The target was a cyclic nucleotide-binding domain-containing protein from Nocardioides.

Target sequence: MAADPEIVEALGRTDLFSGLGRKHLTAIASQARLVHHAEGKDITEQGGGAAGFHLIKEGNASVHVNGQDRPGLGPGDYFGEISMIDGQPRSATVHAETEMTTISIPSWSFHPILEEEPEVAKVLLKVLCARLRAVESAR

Starting nanobody, numbered sequentially along the chain: QVQLVESGGGLVQSGDSLRLSCTASGRIIEYYNVGWYRQAPGKRRELVADIRTNGYTKYADSVKGRFTISRDNTKDTVYLQMNSLKPEDTAVYYCNARLPNGLLSYWGKGTQVTVSS

Computed backbone of the complex, before any changes:
């Protein structure tokens, strides 16, 4: 299946996937779909949605964790990457502040790539290690 | 505990330049997306410029071509170079550092920029 070049480029611009070559980016992009979210909708899934990754193409969202004030998310920002990787539910509510379009990858469609392509898993482990260091440094 | 300290604000005339700095405590800025935001009296805080961990940048339309955001991880500092300043750029400028997924973020206390005619 041919992947949309715009999606391939957008994924490659994220820190999450920037370490991957074009072959792997194209494989991941082939599992993505454009999803529209109406203004005012929550994008986090409880009970009804699949775990997954969302990269914002258009629009703006807010992140709600225990009422803490945070800058919003806009084009080029993403969320749900951990849920995409491990299949577990998201810990934060993401709310569409405008109409939004996301590049979305469900966990179930991503998982076979992790199983079959060790280089993808290696790149993601390095990104997750950087995240752990950022969290440990903030403590 | 992460602390962000903004500096470089002040009173200038239209057409002048300023450079704002946002310095983090510890050696942590390289792991965070960093944005400059501004808030004029009676207005909502708005994104001015953002620089990501991988170097990609984004700018508000109103400042594109005049402002440049950059990062120096060896100094744990993000800069906002502001050229061709206009009175409408008058605001308190805030630095924000956040994880790429937005779940952990920190705000600085802000630095005032005032641009007179």
């Amino acid at each position: 299946m041919a992947a949309d070049p715009e999606i391939v480029e957008a994924l490659g611009r994220t820190d999450l996937f920037s370490g991957l070559g074009r072959k792997h980016l194209t494989a991941i992009a082939s599992q993505a779909r454009l999803v529209h979210h109406a203004e005012g909708k929550d994008i986090t899934e409880q009970g009804g949605g699949a775990a997954g990754f969302h990269l914002i193409k258009e629009g703006n969202a807010s992140v709600h964790v225990n009422g803490q004030d945070r800058p919003g998310l806009g084009p080029g920002d993403y969320f749900g990457e951990i849920s995409m990787i491990d299949g577990q539910p998201r810990s934060a509510t993401v709310h569409a502040e405008t109409e939004m379009t996301t590049i979305s990858i469900p966990s179930w469609s991503f998982h076979p790539i992790l199983e079959e392509e060790p280089e993808v898993a290696k790149v993601l482990l390095k990104v997750l290690c950087a995240r752990l260091r950022a969290v440990e440094s903030a403590r | 505990q992460v602390q962000l300290v903004e500096s470089g604000g002040g009173l200038v005339q239209s057409g002048d330049s300023l450079r704002l700095s946002c310095t983090a405590s510890g050696r942590i800025i390289e792991y965070y997306n960093v944005g400059w935001y501004r808030q004029a009296p009676g207005k909502r805080r708005e994104l001015v410029a953002d620089i990501r961990t991988n170097g990609y940048t984004k700018y508000a339309d109103s400042v594109k071509g005049r402002f440049t955001i950059s990062r120096d991880n060896t100094k744990d500092t993000v800069y906002l170079q502001m050229n061709s300043l206009k009175p409408e750029d008058t605001a308190v400028y805030y630095c924000n550092a956040r994880l790429p997924n937005g779940l952990l973020s920190y705000w600085g206390k802000g630095t005032q920029v005032t641009v007179s005619s």

All structures and outcomes here came from comparing computed models, and none was measured.

Round 1 made the change S105D in the binder's CDR3, which left it an equally good binder by prediction. The serine had only grazed target D69, R70 and P71, whereas the aspartate formed a salt bridge with R70 and rested against P71. Meanwhile, binder Q1 lost its backbone hydrogen bond to target R139. The new charge pair brought no net benefit, so the starting design remained the current lead.

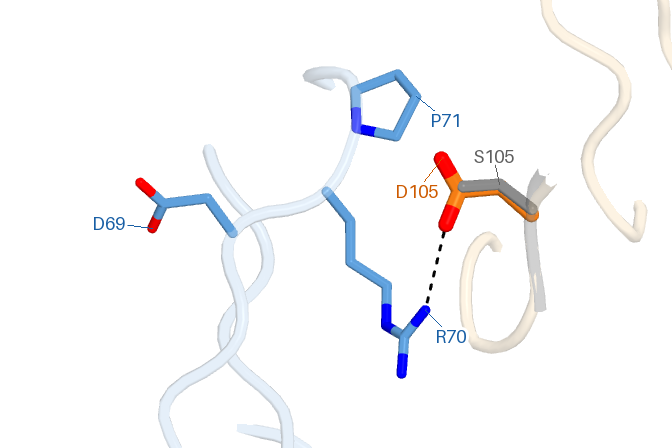
S105D beside target D69, R70 and P71, with the old side chain in gray, the new one in orange and target residues in blue. Dashes in these pictures mark polar contacts in a single prediction; the discussion ignores those that don't recur across predictions.

In round 2, the CDR1 variant Y31T was predicted to associate less readily than the current lead. The tyrosine had lain across A130, R133 and A134 on a target helix, while threonine touched R131 and A134. Binder I28 and Y106 also lost their packing on target S137 and A138, and binder Y32 lost its hydrogen bond to target A134. The large ring probably helped seat this whole patch, and it was retained.

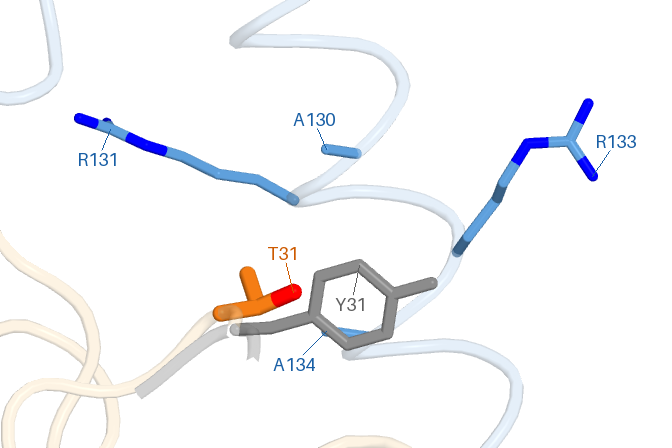
Y31T with target A130, R131, R133 and A134.

What Y32H produced in round 3 was weaker predicted binding. This CDR1 tyrosine had packed against target A134 and hydrogen-bonded to its backbone. Histidine hardly reached that residue, plausibly because it was too short to stand in for the phenol. Binder Q1, R52 and P100 lost contacts too, and the change was dropped.

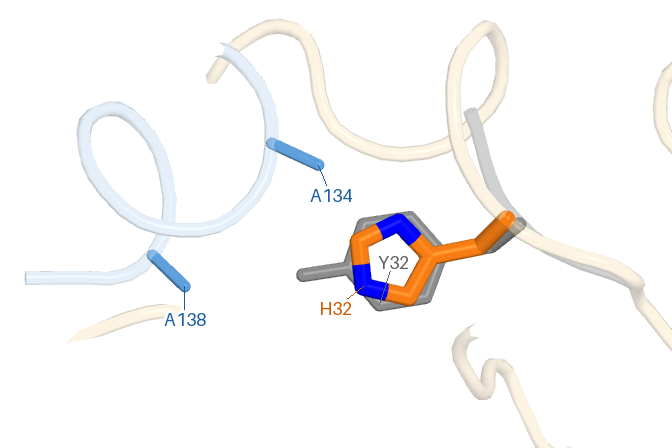
Y32H near target A134 and A138.

Round 4 tried T53S in CDR2, and versus the current lead the variant was modelled as an equally good binder. Both side chains merely brushed target D15, so the threonine's methyl group apparently contributed little. Binder Q1 lost its backbone bond to target R139 without evident cost. The lead stayed as it was.

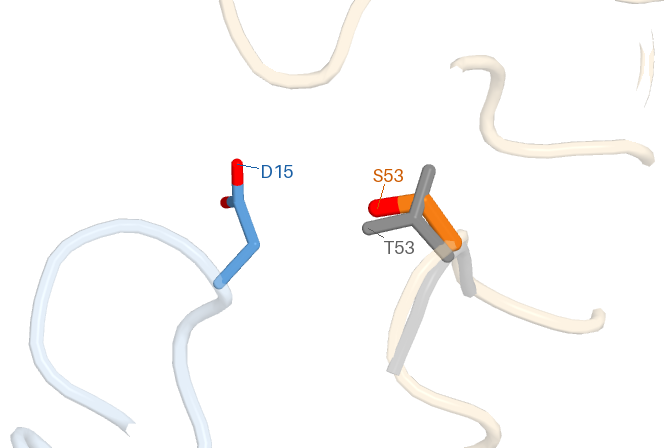
T53S next to target D15.

For the binder carrying Y56Q and P100L in round 5, predicted association was strongly disfavored relative to the current lead. Y56 in CDR2 had leaned on target R13, and P100 in CDR3 had nestled against target D15, Y78 and R131. The variant could not be placed reliably on the target, so there were no new contacts to interpret. Losing either the aromatic surface or the proline's backbone restraint might have mattered, and neither change was kept.

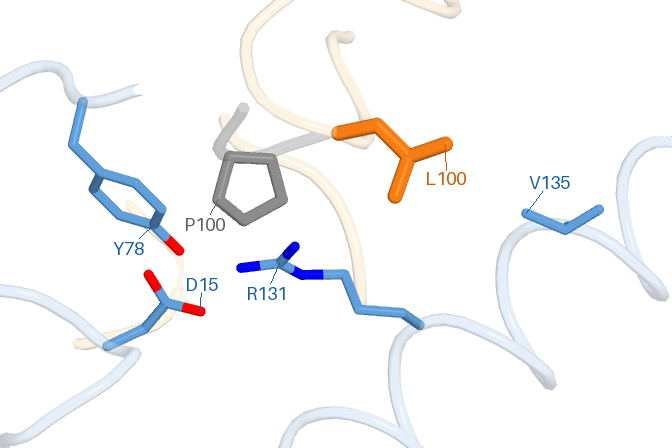
P100L, with the variant laid onto the earlier design's pose, among target D15, Y78, R131 and V135.

In round 6, K58R in CDR2 left the nanobody a stronger predicted binder. The lysine had hydrogen-bonded to the backbone of target P75. Arginine kept that bond and added a salt bridge to D77 on the adjoining target strand, likely because its broad guanidinium group could serve both partners. Although binder Q1 lost its bond to target R139, this variant became the current lead.

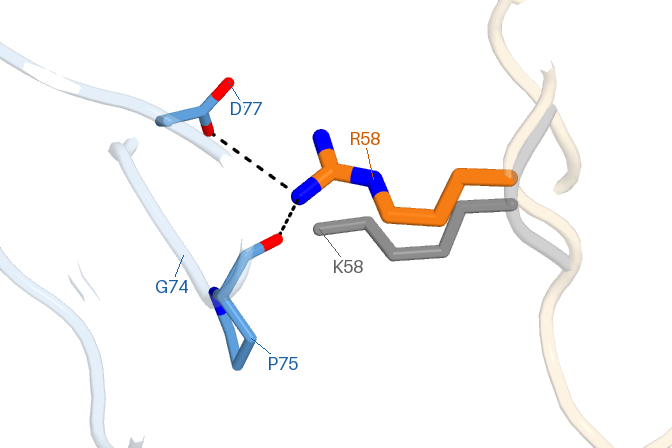
K58R with target G74, P75 and D77.

Round 7 combined Y56F and S105V, giving a variant expected to associate less readily than the current lead. Phenylalanine preserved the packing on target R13, and valine sat more closely against target R70 and P71 than serine had. However, the lead's salt bridge from binder R45 to target D69 disappeared, as did hydrogen bonds from binder R52 to target G76 and from binder G102 to target R70. Those polar losses may have outweighed the extra packing, though neither change was isolated. Both were discarded.

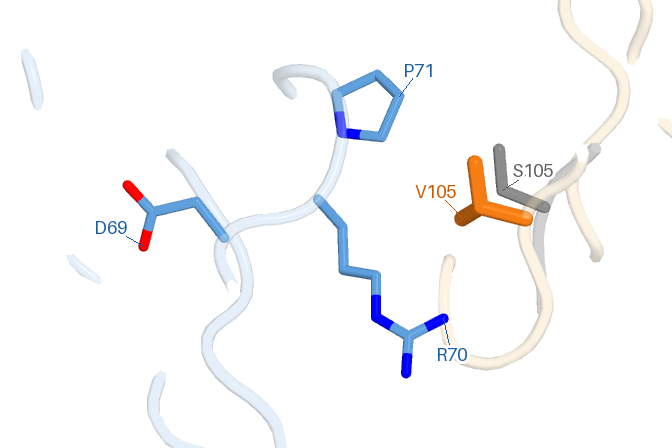
S105V alongside target D69, R70 and P71.

What N54K and R58K together produced in round 8 was weaker computed binding. In CDR2, K54 still touched target D15 but lacked the asparagine's hydrogen bond to the backbone of target R13. Going back to lysine at 58 removed the salt bridge to target D77 and the bond to P75, leaving only glancing contact with G74 and P75. Undoing the earlier gain plausibly contributed, so this said little about K54 alone. The lead was unchanged.

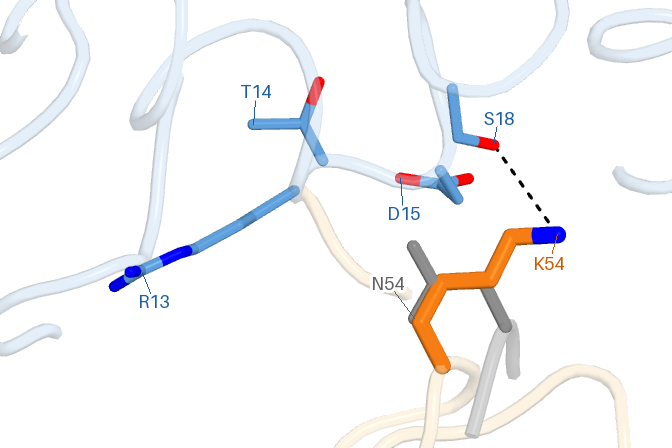
N54K near target R13, T14, D15 and S18.

Round 9 paired R58Y with N101F, and versus the current lead this was predicted to be a much weaker binder. Tyrosine could not supply the arginine's charge to target D77, and phenylalanine had no polar side chain to replace the hydrogen bond from N101 in CDR3 to target E81. With no trustworthy bound arrangement for the variant, that explanation rested on the old contacts alone. Neither change went forward.

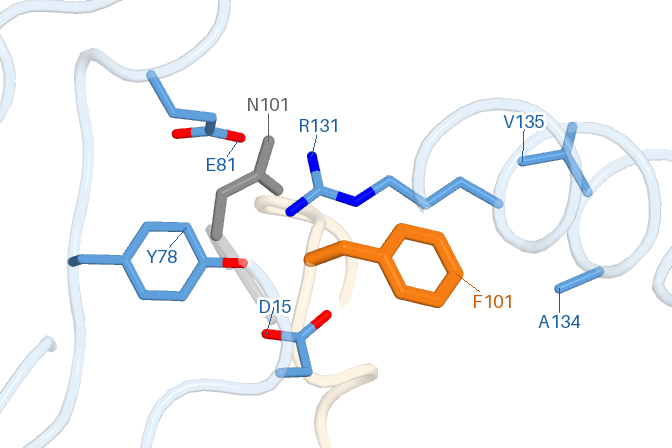
N101F with target Y78, E81, R131 and nearby residues.

For the binder carrying G102P in round 10, modelled association was disfavored relative to the current lead. This CDR3 proline kept the glycine's backbone hydrogen bond to target R70 and added packing on target V63, but binder W107 lost its bond to the backbone of target D69. The local contacts did not explain the decline. Perhaps the loop needed glycine's conformational freedom, and G102 stayed.

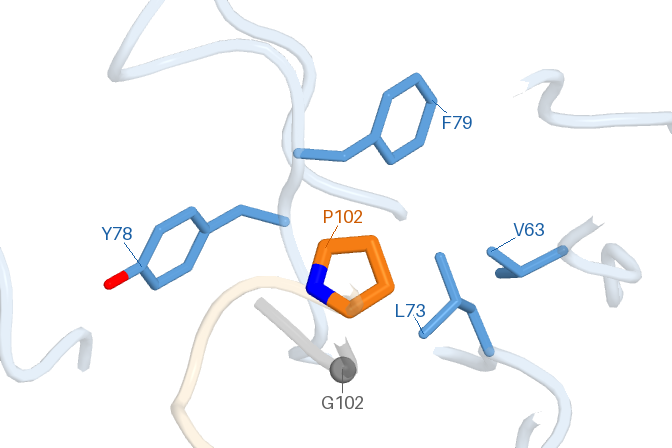
G102P among target V63, L73, Y78 and F79.

In round 11, the CDR3 changes L99P and N101L left the nanobody a weaker predicted binder. P99 settled against target R131 and V135, which leucine had only skimmed. L101 gave up the asparagine's hydrogen bond to target E81 but packed against L16, Y78, E81, V127 and L128, with a backbone bond to R131. Other contacts appeared, including a bond from binder N33 to target D15, yet binder R45 and R52 lost their salt bridges to target D69 and D77. The added hydrophobic contact seemingly failed to pay for the rearrangement, and the pair was set aside.

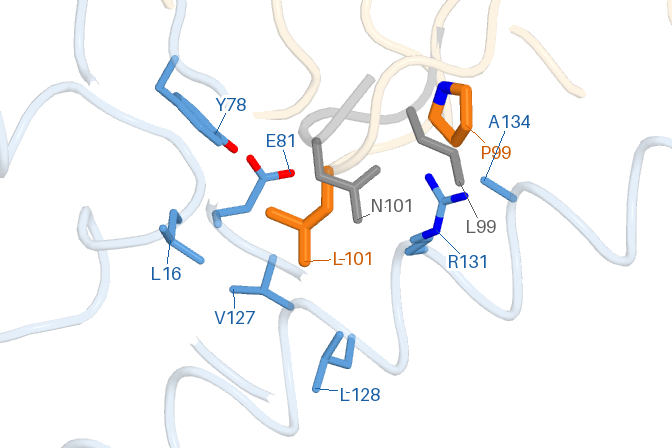
L99P and N101L, with the old binder laid onto the new pose, near target L16, Y78, E81, V127, L128 and R131.

Round 12 introduced R52K and P100G, and the variant was computed to associate less readily than the current lead. In CDR2, lysine maintained the salt bridge to target D77 but not the arginine's bond to the G76 backbone. Glycine gave up most of the proline's contact with target D15, Y78 and R131. Neighboring CDR3 residues found some new packing, while binder R45 lost its pairing with target D69. Either the missing contacts or a floppier loop could have been responsible, and both changes were dropped.

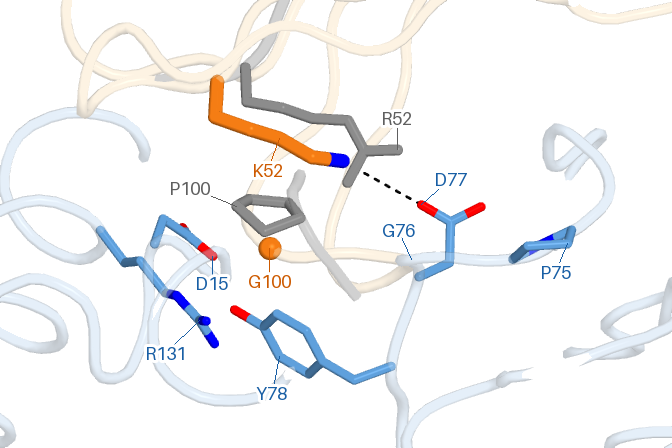
R52K and P100G with target D15, G76, D77, Y78 and R131.

What N101R and L104E produced in round 13 was far weaker predicted binding. N101 had hydrogen-bonded to target E81, and L104, also in CDR3, had lightly touched target R70 and V135. On paper, the new charges complemented E81 and R70, but no dependable complex emerged to show any pairing. Arginine may have been too bulky, or glutamate poorly suited to the valine's surroundings. The lead stood.

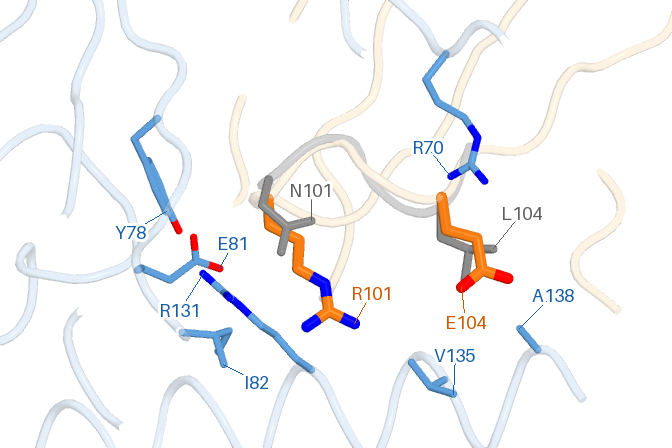
N101R and L104E near target R70, Y78, E81, R131 and V135.

Round 14 combined T53I and N54K, and versus the current lead the variant was predicted to be the stronger binder. Isoleucine packed against target D15, which threonine had scarcely reached. Lysine kept contact with D15 and traded the backbone bond to target R13 for packing on S18. Nearby, binder R52 moved its hydrogen bond from target G76 to P75 as binder R58 let go of P75, and binder L99 replaced P100 against target R131. Fuller coverage of the target's D15 loop may have helped, but the credit belonged to the pair, and both entered the lead.

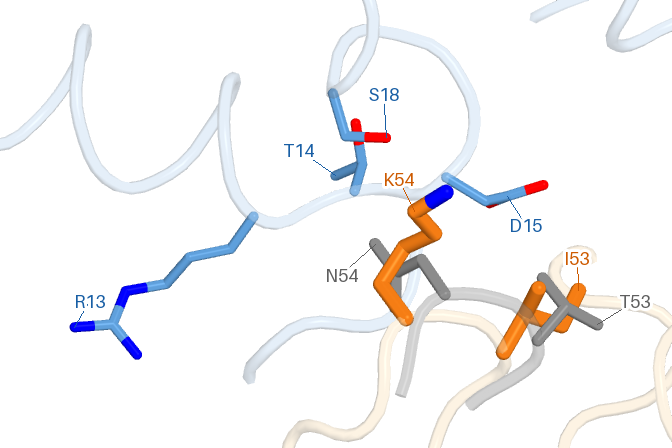
T53I and N54K beside target R13, T14, D15 and S18.

For the binder carrying L103E in round 15, predicted association was favored over the current lead. This CDR3 leucine had engaged target R70 through a backbone hydrogen bond. Glutamate instead formed a salt bridge with target R90 and packed against A92. It probably helped by putting an underused side-chain position to work against a positively charged loop residue, and the change was carried forward.

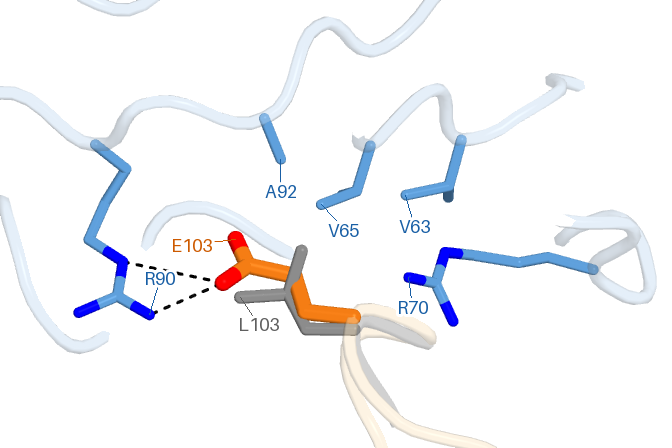
L103E with target V63, V65, R70, R90 and A92.

In round 16, Y32V and I53Y left the nanobody a far weaker binder by prediction. Valine lost the tyrosine's hydrogen bond and most of its packing at target A134. Y53 kept contact with target D15 and reached A130, but binder Q1 lost its bond to target A138, and binder R45 and W107 lost their polar links to target D69. The damage at 32 echoed round 3, although the larger ring at 53 could also have contributed. Neither change was kept.

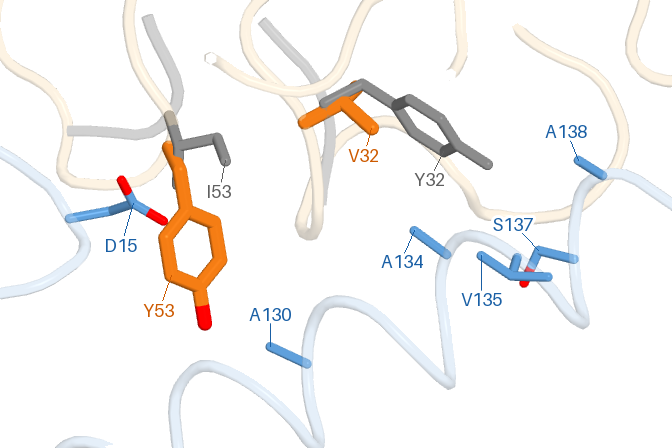
Y32V and I53Y near target D15, A130, A134 and A138.

The best design overall came from round 15 and carried T53I, N54K, K58R and L103E. It was predicted to bind far better than the start, with a confidently modelled interface.

Final sequence: QVQLVESGGGLVQSGDSLRLSCTASGRIIEYYNVGWYRQAPGKRRELVADIRIKGYTRYADSVKGRFTISRDNTKDTVYLQMNSLKPEDTAVYYCNARLPNGELSYWGKGTQVTVSS

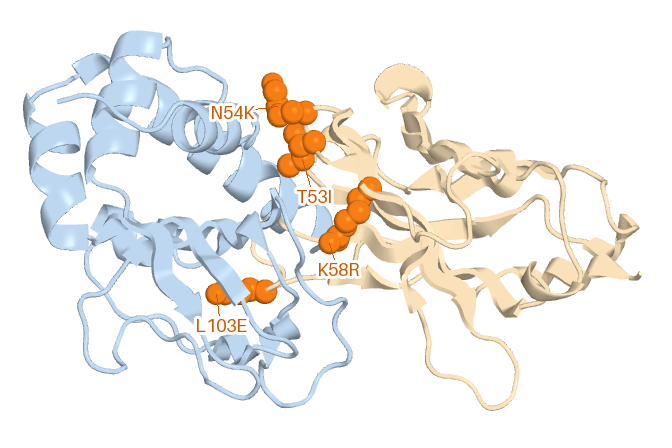
The whole final complex, with the target in pale blue, the binder in pale orange and the side chains that differ from the start as orange spheres.

Taken together, the predictions favored tyrosines at binder positions 31 and 32 against the target helix around A134, and well-placed charges elsewhere: binder R52, R58 and R98 at target D77, binder R45 at target D69, and binder E103 at target R90. They also favored I53 with K54 against the target's D15 loop, and a CDR3 that kept P100 on target Y78, the small polar N101 on target E81, and glycine at 102.

They disfavored smaller residues at 31 or 32 and proline at 102. Every variant replacing P100 or N101 also fared worse, though always alongside another change. An extra salt bridge or more hydrophobic packing did not by itself ensure better predicted binding, and variants that lost polar links to target D69 consistently fell behind.